Substitutions in a minibinder against a bacterial DUF86 protein

The target was a bacterial DUF86 domain-containing protein. Its site was a mostly helical surface with adjoining loops, which a 74-residue minibinder approached through its first and third helices.

Target sequence: MINGVILNKFSVMDEILTELKSLGQITTAQLDQDWKVRRAIERNLQILTEIVTDVCQRLISLSKQSPATTGADAINRCVAIGALSSPEPYRKMIQFRNFIVHRYEKVDTAILVEIINRRLSDFEAFREEISRYVYRMENT

Starting binder: HKHYSKAALASAEALIEEARKLMKIVADEGSKKAEKKLEKVLKALQNHPARGSRPTANKIGQIEFFLFFVKDDQ

Every structure and binding effect described here was computed, and none was measured. Each step made one substitution in the parent sequence, meaning the best design up to that point.

The first step changed Lys24 to Leu in the binder's first helix, and was predicted to weaken binding greatly. Both side chains rested against target Thr28, so the contacts did not explain the drop. One possibility is that this polar edge of the site suited a charged side chain better than a purely hydrocarbon one.

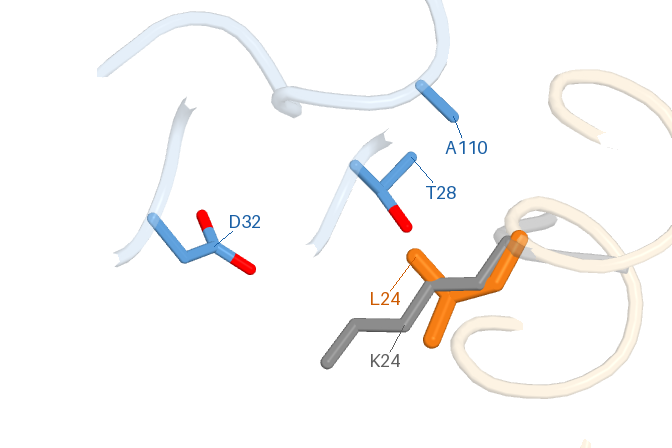
Lys24 to Leu near target Thr28, Asp32 and Ala110, with the old side chain gray, the new one orange and target residues blue. Dashes in these pictures mark polar contacts in a single prediction; the text follows the consensus of the predictions, so the two can differ.

Arg54 to Asn, in the third helix, left the ranking about where it was. The arginine had only grazed target Glu105, and the shorter asparagine made no lasting contact. Binder Asn58 also lost its hydrogen bond to target Arg103, apparently at little cost.

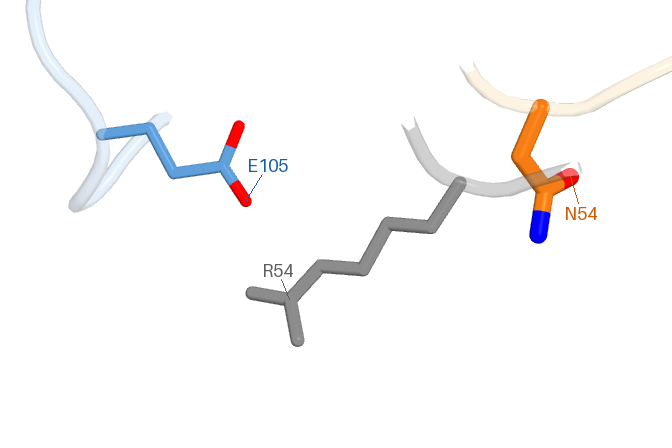
Arg54 to Asn, shown with target Glu105.

At the end of the third helix, Asp73 to Phe came out level with the parent sequence. The aspartate had formed a salt bridge with target Lys92 while lying against the like-charged Glu88. Phenylalanine gave up both and leaned on target Arg119. Losing an attraction and a repulsion together may have roughly balanced out.

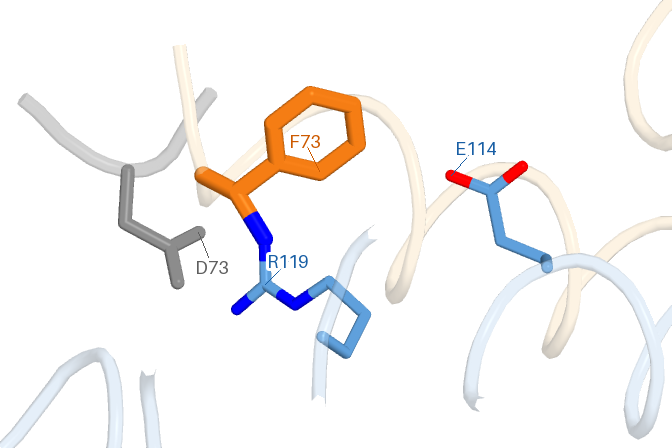
Asp73 to Phe near target Glu114 and Arg119, with the old binder laid onto the new pose.

Arg54 to Leu made no appreciable difference to the prediction. Like asparagine, leucine found no stable partner once the glancing contact with target Glu105 was gone. This time binder Asn58 lost its hydrogen bond to Glu105.

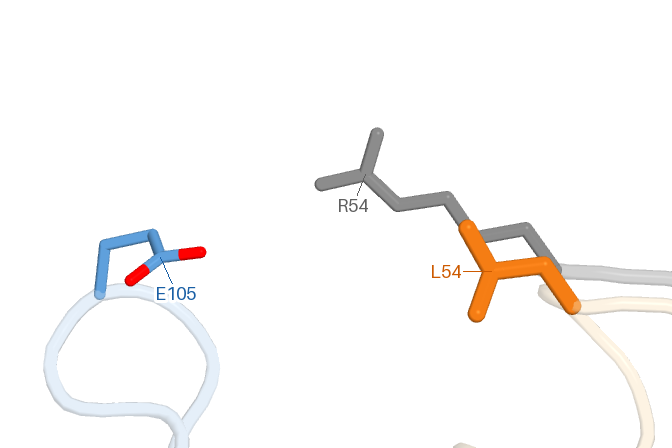
Arg54 to Leu, shown with target Glu105.

Phe66 to Arg, in the third helix, ranked worse. The ring had lain against target Ala110 and Ile111. Arginine kept Ile111 and gained a salt bridge with target Glu114, but both it and binder Met23 came away from Ala110. The new charge pair probably could not make up for taking a broad nonpolar face off a hydrophobic patch.

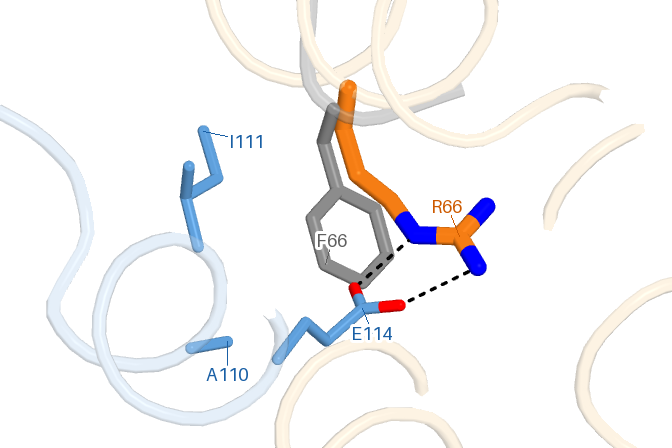
Phe66 to Arg beside target Ala110, Ile111 and Glu114.

One turn earlier in that helix, Gln62 to Ile ranked about the same as the parent sequence. Glutamine had touched target Phe99, Val107 and Asp108 and hydrogen bonded to the backbone of Lys106 and Asp108. Isoleucine, whose side chain cannot form such bonds, only rested against Asp108. Binder Ala27 gained a backbone hydrogen bond to target Asn117, but other contacts disappeared, leaving the tolerance largely unexplained.

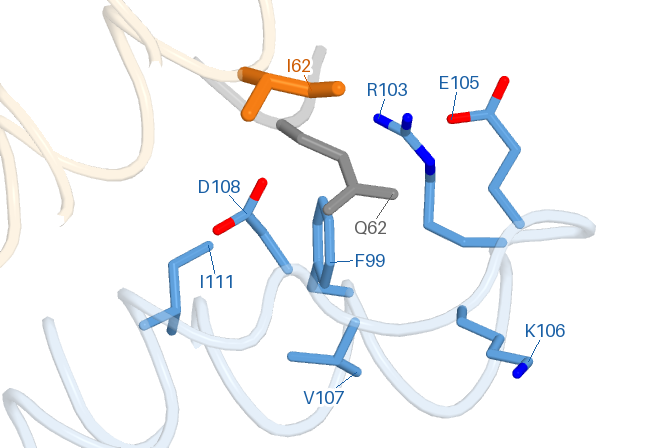
Gln62 to Ile among target Phe99, Lys106, Val107 and Asp108.

Changing Asp28 to Gln in the first helix was expected to hurt. Aspartate had fitted against target Thr27 and Thr28, hydrogen bonding to both the backbone and the side chain of Thr28. Glutamine preserved those bonds but lost the close packing with Thr28. Its extra length, or the missing negative charge, may have made it a poorer partner.

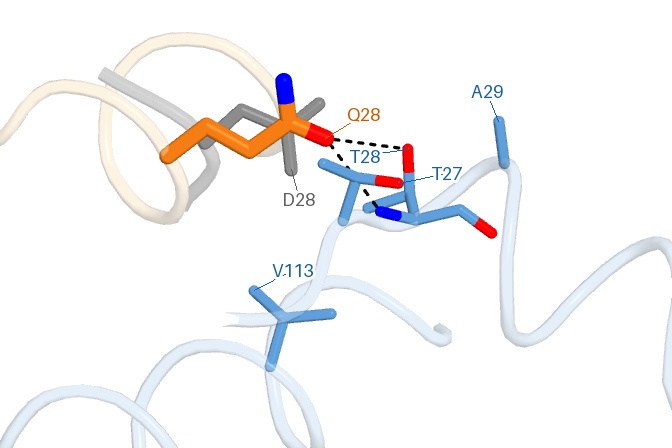
Asp28 to Gln near target Thr27, Thr28 and Ala29.

Asp73 to Ser came out ahead in the prediction, and this variant became the parent sequence. Serine left target Glu88 and Lys92 and hydrogen bonded to target Arg119. Several neighbours changed partners too, with binder Gln62 reaching target Ile111 and binder Phe65 reaching Lys92. Since phenylalanine had also removed the charge without benefit, the gain plausibly depended on having a small hydrogen-bonding group here.

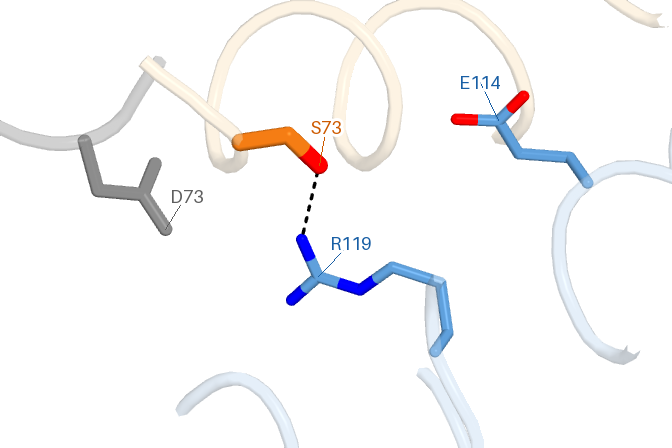
Asp73 to Ser near target Glu114 and Arg119, with the old binder laid onto the new pose.

With Asp28 to Val, the design fell far behind in the prediction. Valine only brushed target Thr27 and Thr28 and had no polar group to hold the hydrogen bonds. Binder Ser73 also lost its bond to target Arg119. Glutamine had kept the bonds to Thr28 and suffered less, which suggested that they were a major part of the aspartate's contribution.

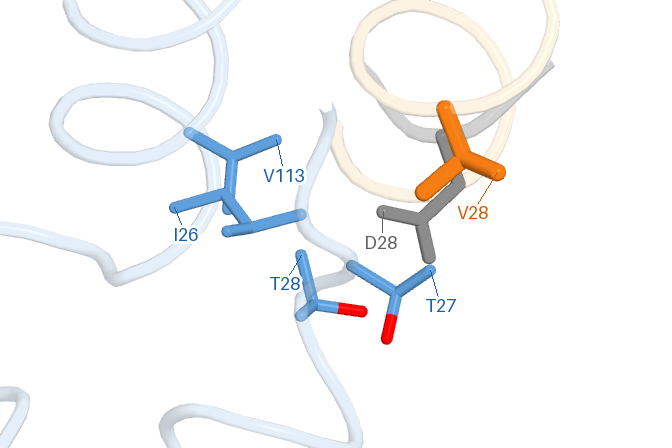
Asp28 to Val near target Ile26, Thr27 and Thr28.

Phe65 to Leu, in the third helix, was predicted to strengthen binding and was carried forward alongside Ser73. Phenylalanine had contacted target Lys92, Gln95, Phe96, Phe99 and Ile111, and leucine retained all but Ile111. No new contact accounted for the gain. The smaller aliphatic side chain may simply have fitted more comfortably beside the target's aromatic rings while keeping the spot hydrophobic.

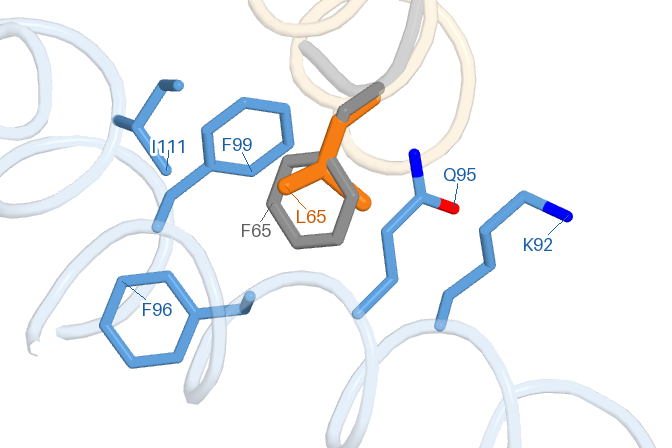
Phe65 to Leu among target Lys92, Gln95, Phe96, Phe99 and Ile111.

Next door, Phe66 to Asn made the design much less likely to bind, by the model. In this parent sequence the ring spanned target Ala110, Ile111 and Glu114, whereas asparagine reached only Ile111. As with arginine, a polar residue seemed a poor cover for this patch, and the short amide offered neither a long carbon chain nor a salt bridge in return.

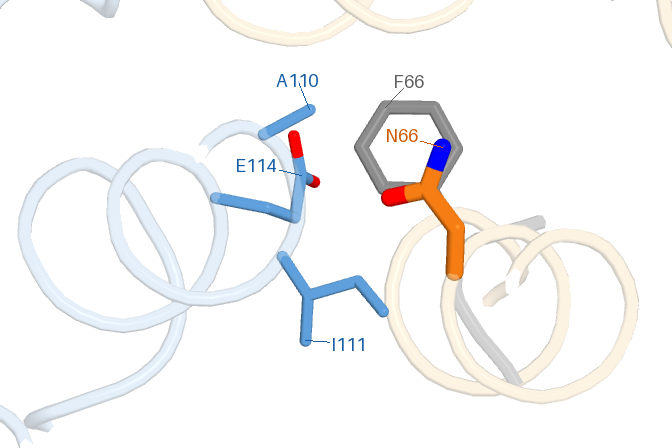
Phe66 to Asn beside target Ala110, Ile111 and Glu114.

Further along the third helix, Phe68 to Gly ranked better and joined Leu65 and Ser73 in the parent sequence. The ring had lain across target Glu88, Pro89 and Lys92, while glycine scarcely reached Lys92. Binder Phe69, however, picked up target Phe96 and Ile111 while losing its backbone hydrogen bond to Arg119, and binder Asp72 formed a salt bridge with Lys92. Glycine usually costs helix stability, so the benefit probably came from giving these neighbours room to settle.

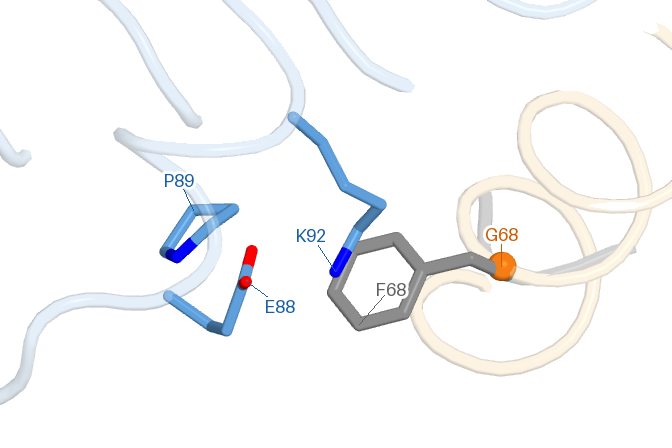
Phe68 to Gly near target Glu88, Pro89 and Lys92.

Arg54 to Lys was predicted to be neutral. By now the arginine formed a salt bridge with target Glu105, which lysine did not maintain despite having the same charge. Binder Asn58 also lost its packing against Glu105. That bridge appeared to be worth little, as is common for charge pairs exposed to water.

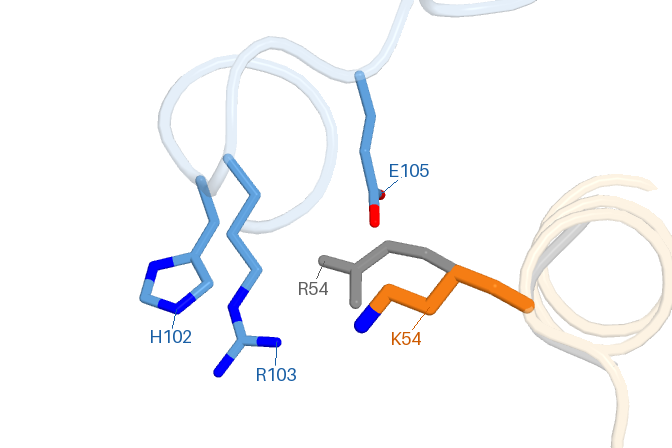
Arg54 to Lys, shown with target His102, Arg103 and Glu105.

One turn along, Asn58 to Lys came out behind in the prediction. Asparagine had sat against target Glu105 and hydrogen bonded to it, and lysine replaced that bond with a salt bridge. At the far end of the helix, binder Ser73 lost its contacts with target Glu114 and Arg118. Accommodating the longer side chain may have nudged the helix out of its preferred position.

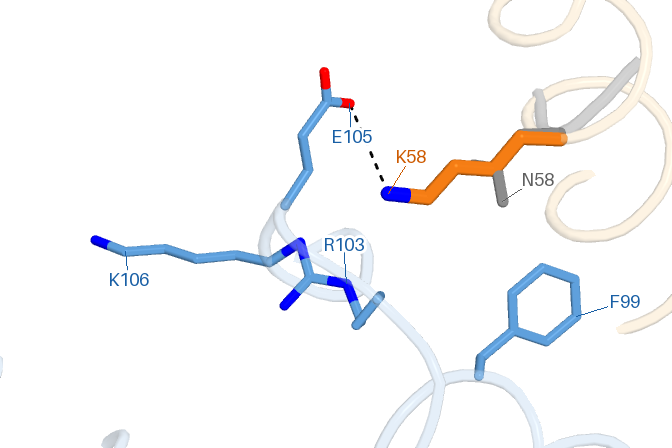
Asn58 to Lys near target Phe99, Arg103, Glu105 and Lys106.

Ser73 to Trp was predicted to weaken binding. Serine had been hydrogen bonding to target Glu114 and Arg119 and touching Arg118, whereas tryptophan lay against target Lys92. Binder Asp72 lost both its salt bridge to Lys92 and its backbone bond to Arg119. The bulky ring seemed to disrupt a polar network, consistent with phenylalanine's earlier failure to match the gain from serine.

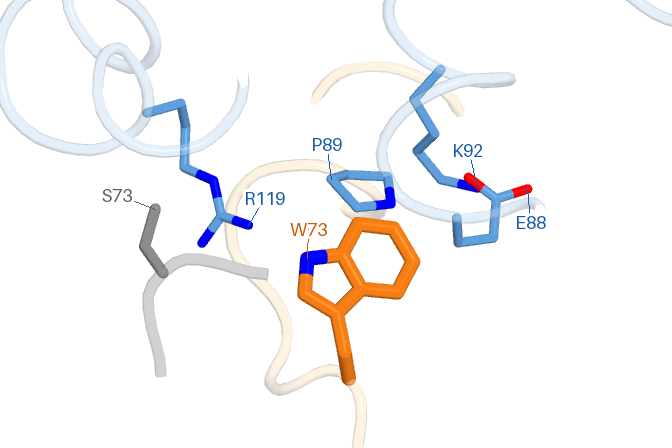
Ser73 to Trp near target Glu88, Pro89, Lys92 and Arg119, with the old binder laid onto the new pose.

Back in the first helix, Lys24 to His ranked on a par with the parent sequence, so lysine stayed. Here the lysine touched target Thr28 and formed a salt bridge with Asp32. Histidine traded the bridge for hydrogen bonds to target Thr28 and Asp108 and a contact with Ala110. Set beside the leucine result, this suggested that polar interactions mattered more than a full positive charge.

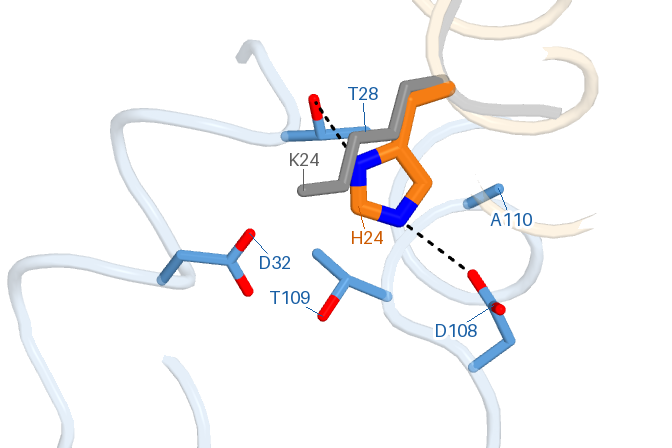
Lys24 to His among target Thr28, Asp32, Asp108 and Ala110.

Glu13 to Gln, earlier in the same helix, was expected neither to help nor to hurt. Neither residue made a persistent contact with the target, so removing the charge presumably had little to act on.

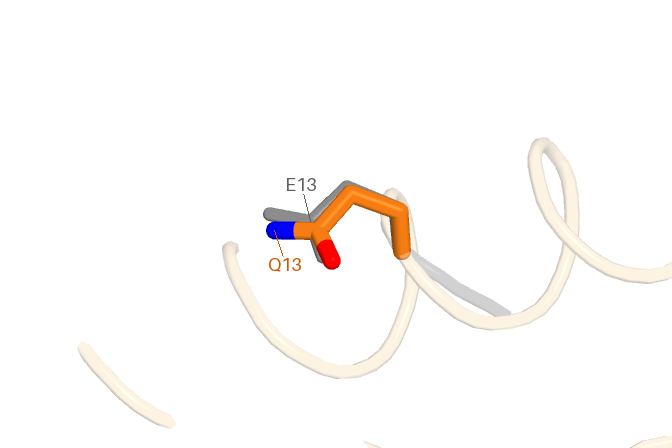
Glu13 to Gln, with no target residue close enough to be drawn.

Val70 to His, in the third helix, ranked worse. Valine had rested against target Glu114, and histidine kept that contact and added a hydrogen bond. Meanwhile binder Ser73 lost its hydrogen bond to target Arg119. The larger ring may have disturbed the nearby polar network by more than its own bond repaid.

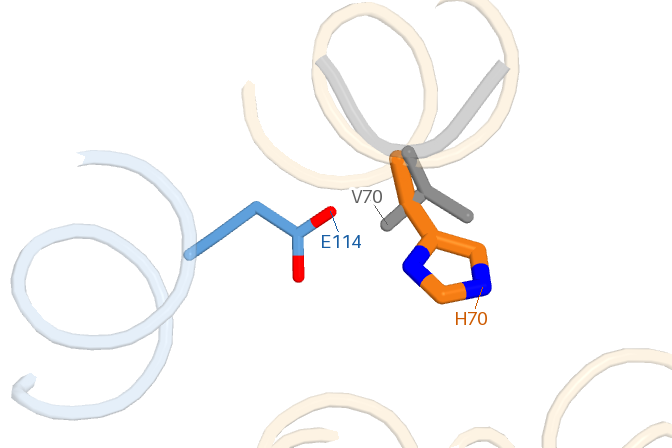
Val70 to His beside target Glu114.

The best design overall combined Asp73 to Ser, Phe65 to Leu and Phe68 to Gly. It ranked far better than the starting binder, and its interface was predicted with confidence.

Final binder: HKHYSKAALASAEALIEEARKLMKIVADEGSKKAEKKLEKVLKALQNHPARGSRPTANKIGQIELFLGFVKDSQ

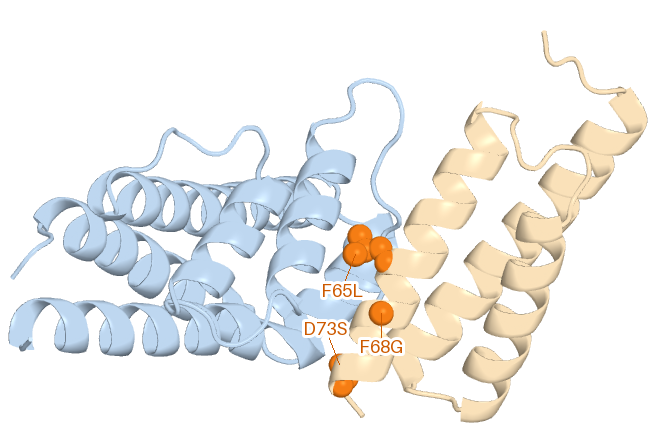
The final complex, with the target pale blue, the binder pale orange and the side chains that differ from the start as orange spheres.

Taken together, the predictions favored a hydrophobic centre on the binder's third helix, with Leu65, Phe66 and Phe69 covering target Phe96, Phe99, Ala110, Ile111 and Ile115. Position 66 did best with its aromatic ring, while 65 preferred leucine to phenylalanine. Binder Phe69 was never varied, so its role was inferred from contacts alone, as were those of Met23, Ala27 and Lys59. On the first helix, the model favored a polar anchor around target Thr28, made of a short, hydrogen-bonding aspartate at binder position 28 and lysine or histidine at 24.

Around that centre, the predictions favored compact binder residues: asparagine at 58 facing target Glu105, glycine at 68, valine at 70, and serine at 73 bonding to target Glu114 and Arg119. Binder positions 13, 54 and 62 tolerated the substitutions tried. The things to avoid, by the model, were polar replacements at 66, nonpolar ones at 24 or 28, a longer amide at 28, and extra bulk at 58, 68, 70 or 73, even when the new side chain brought a salt bridge or hydrogen bond of its own.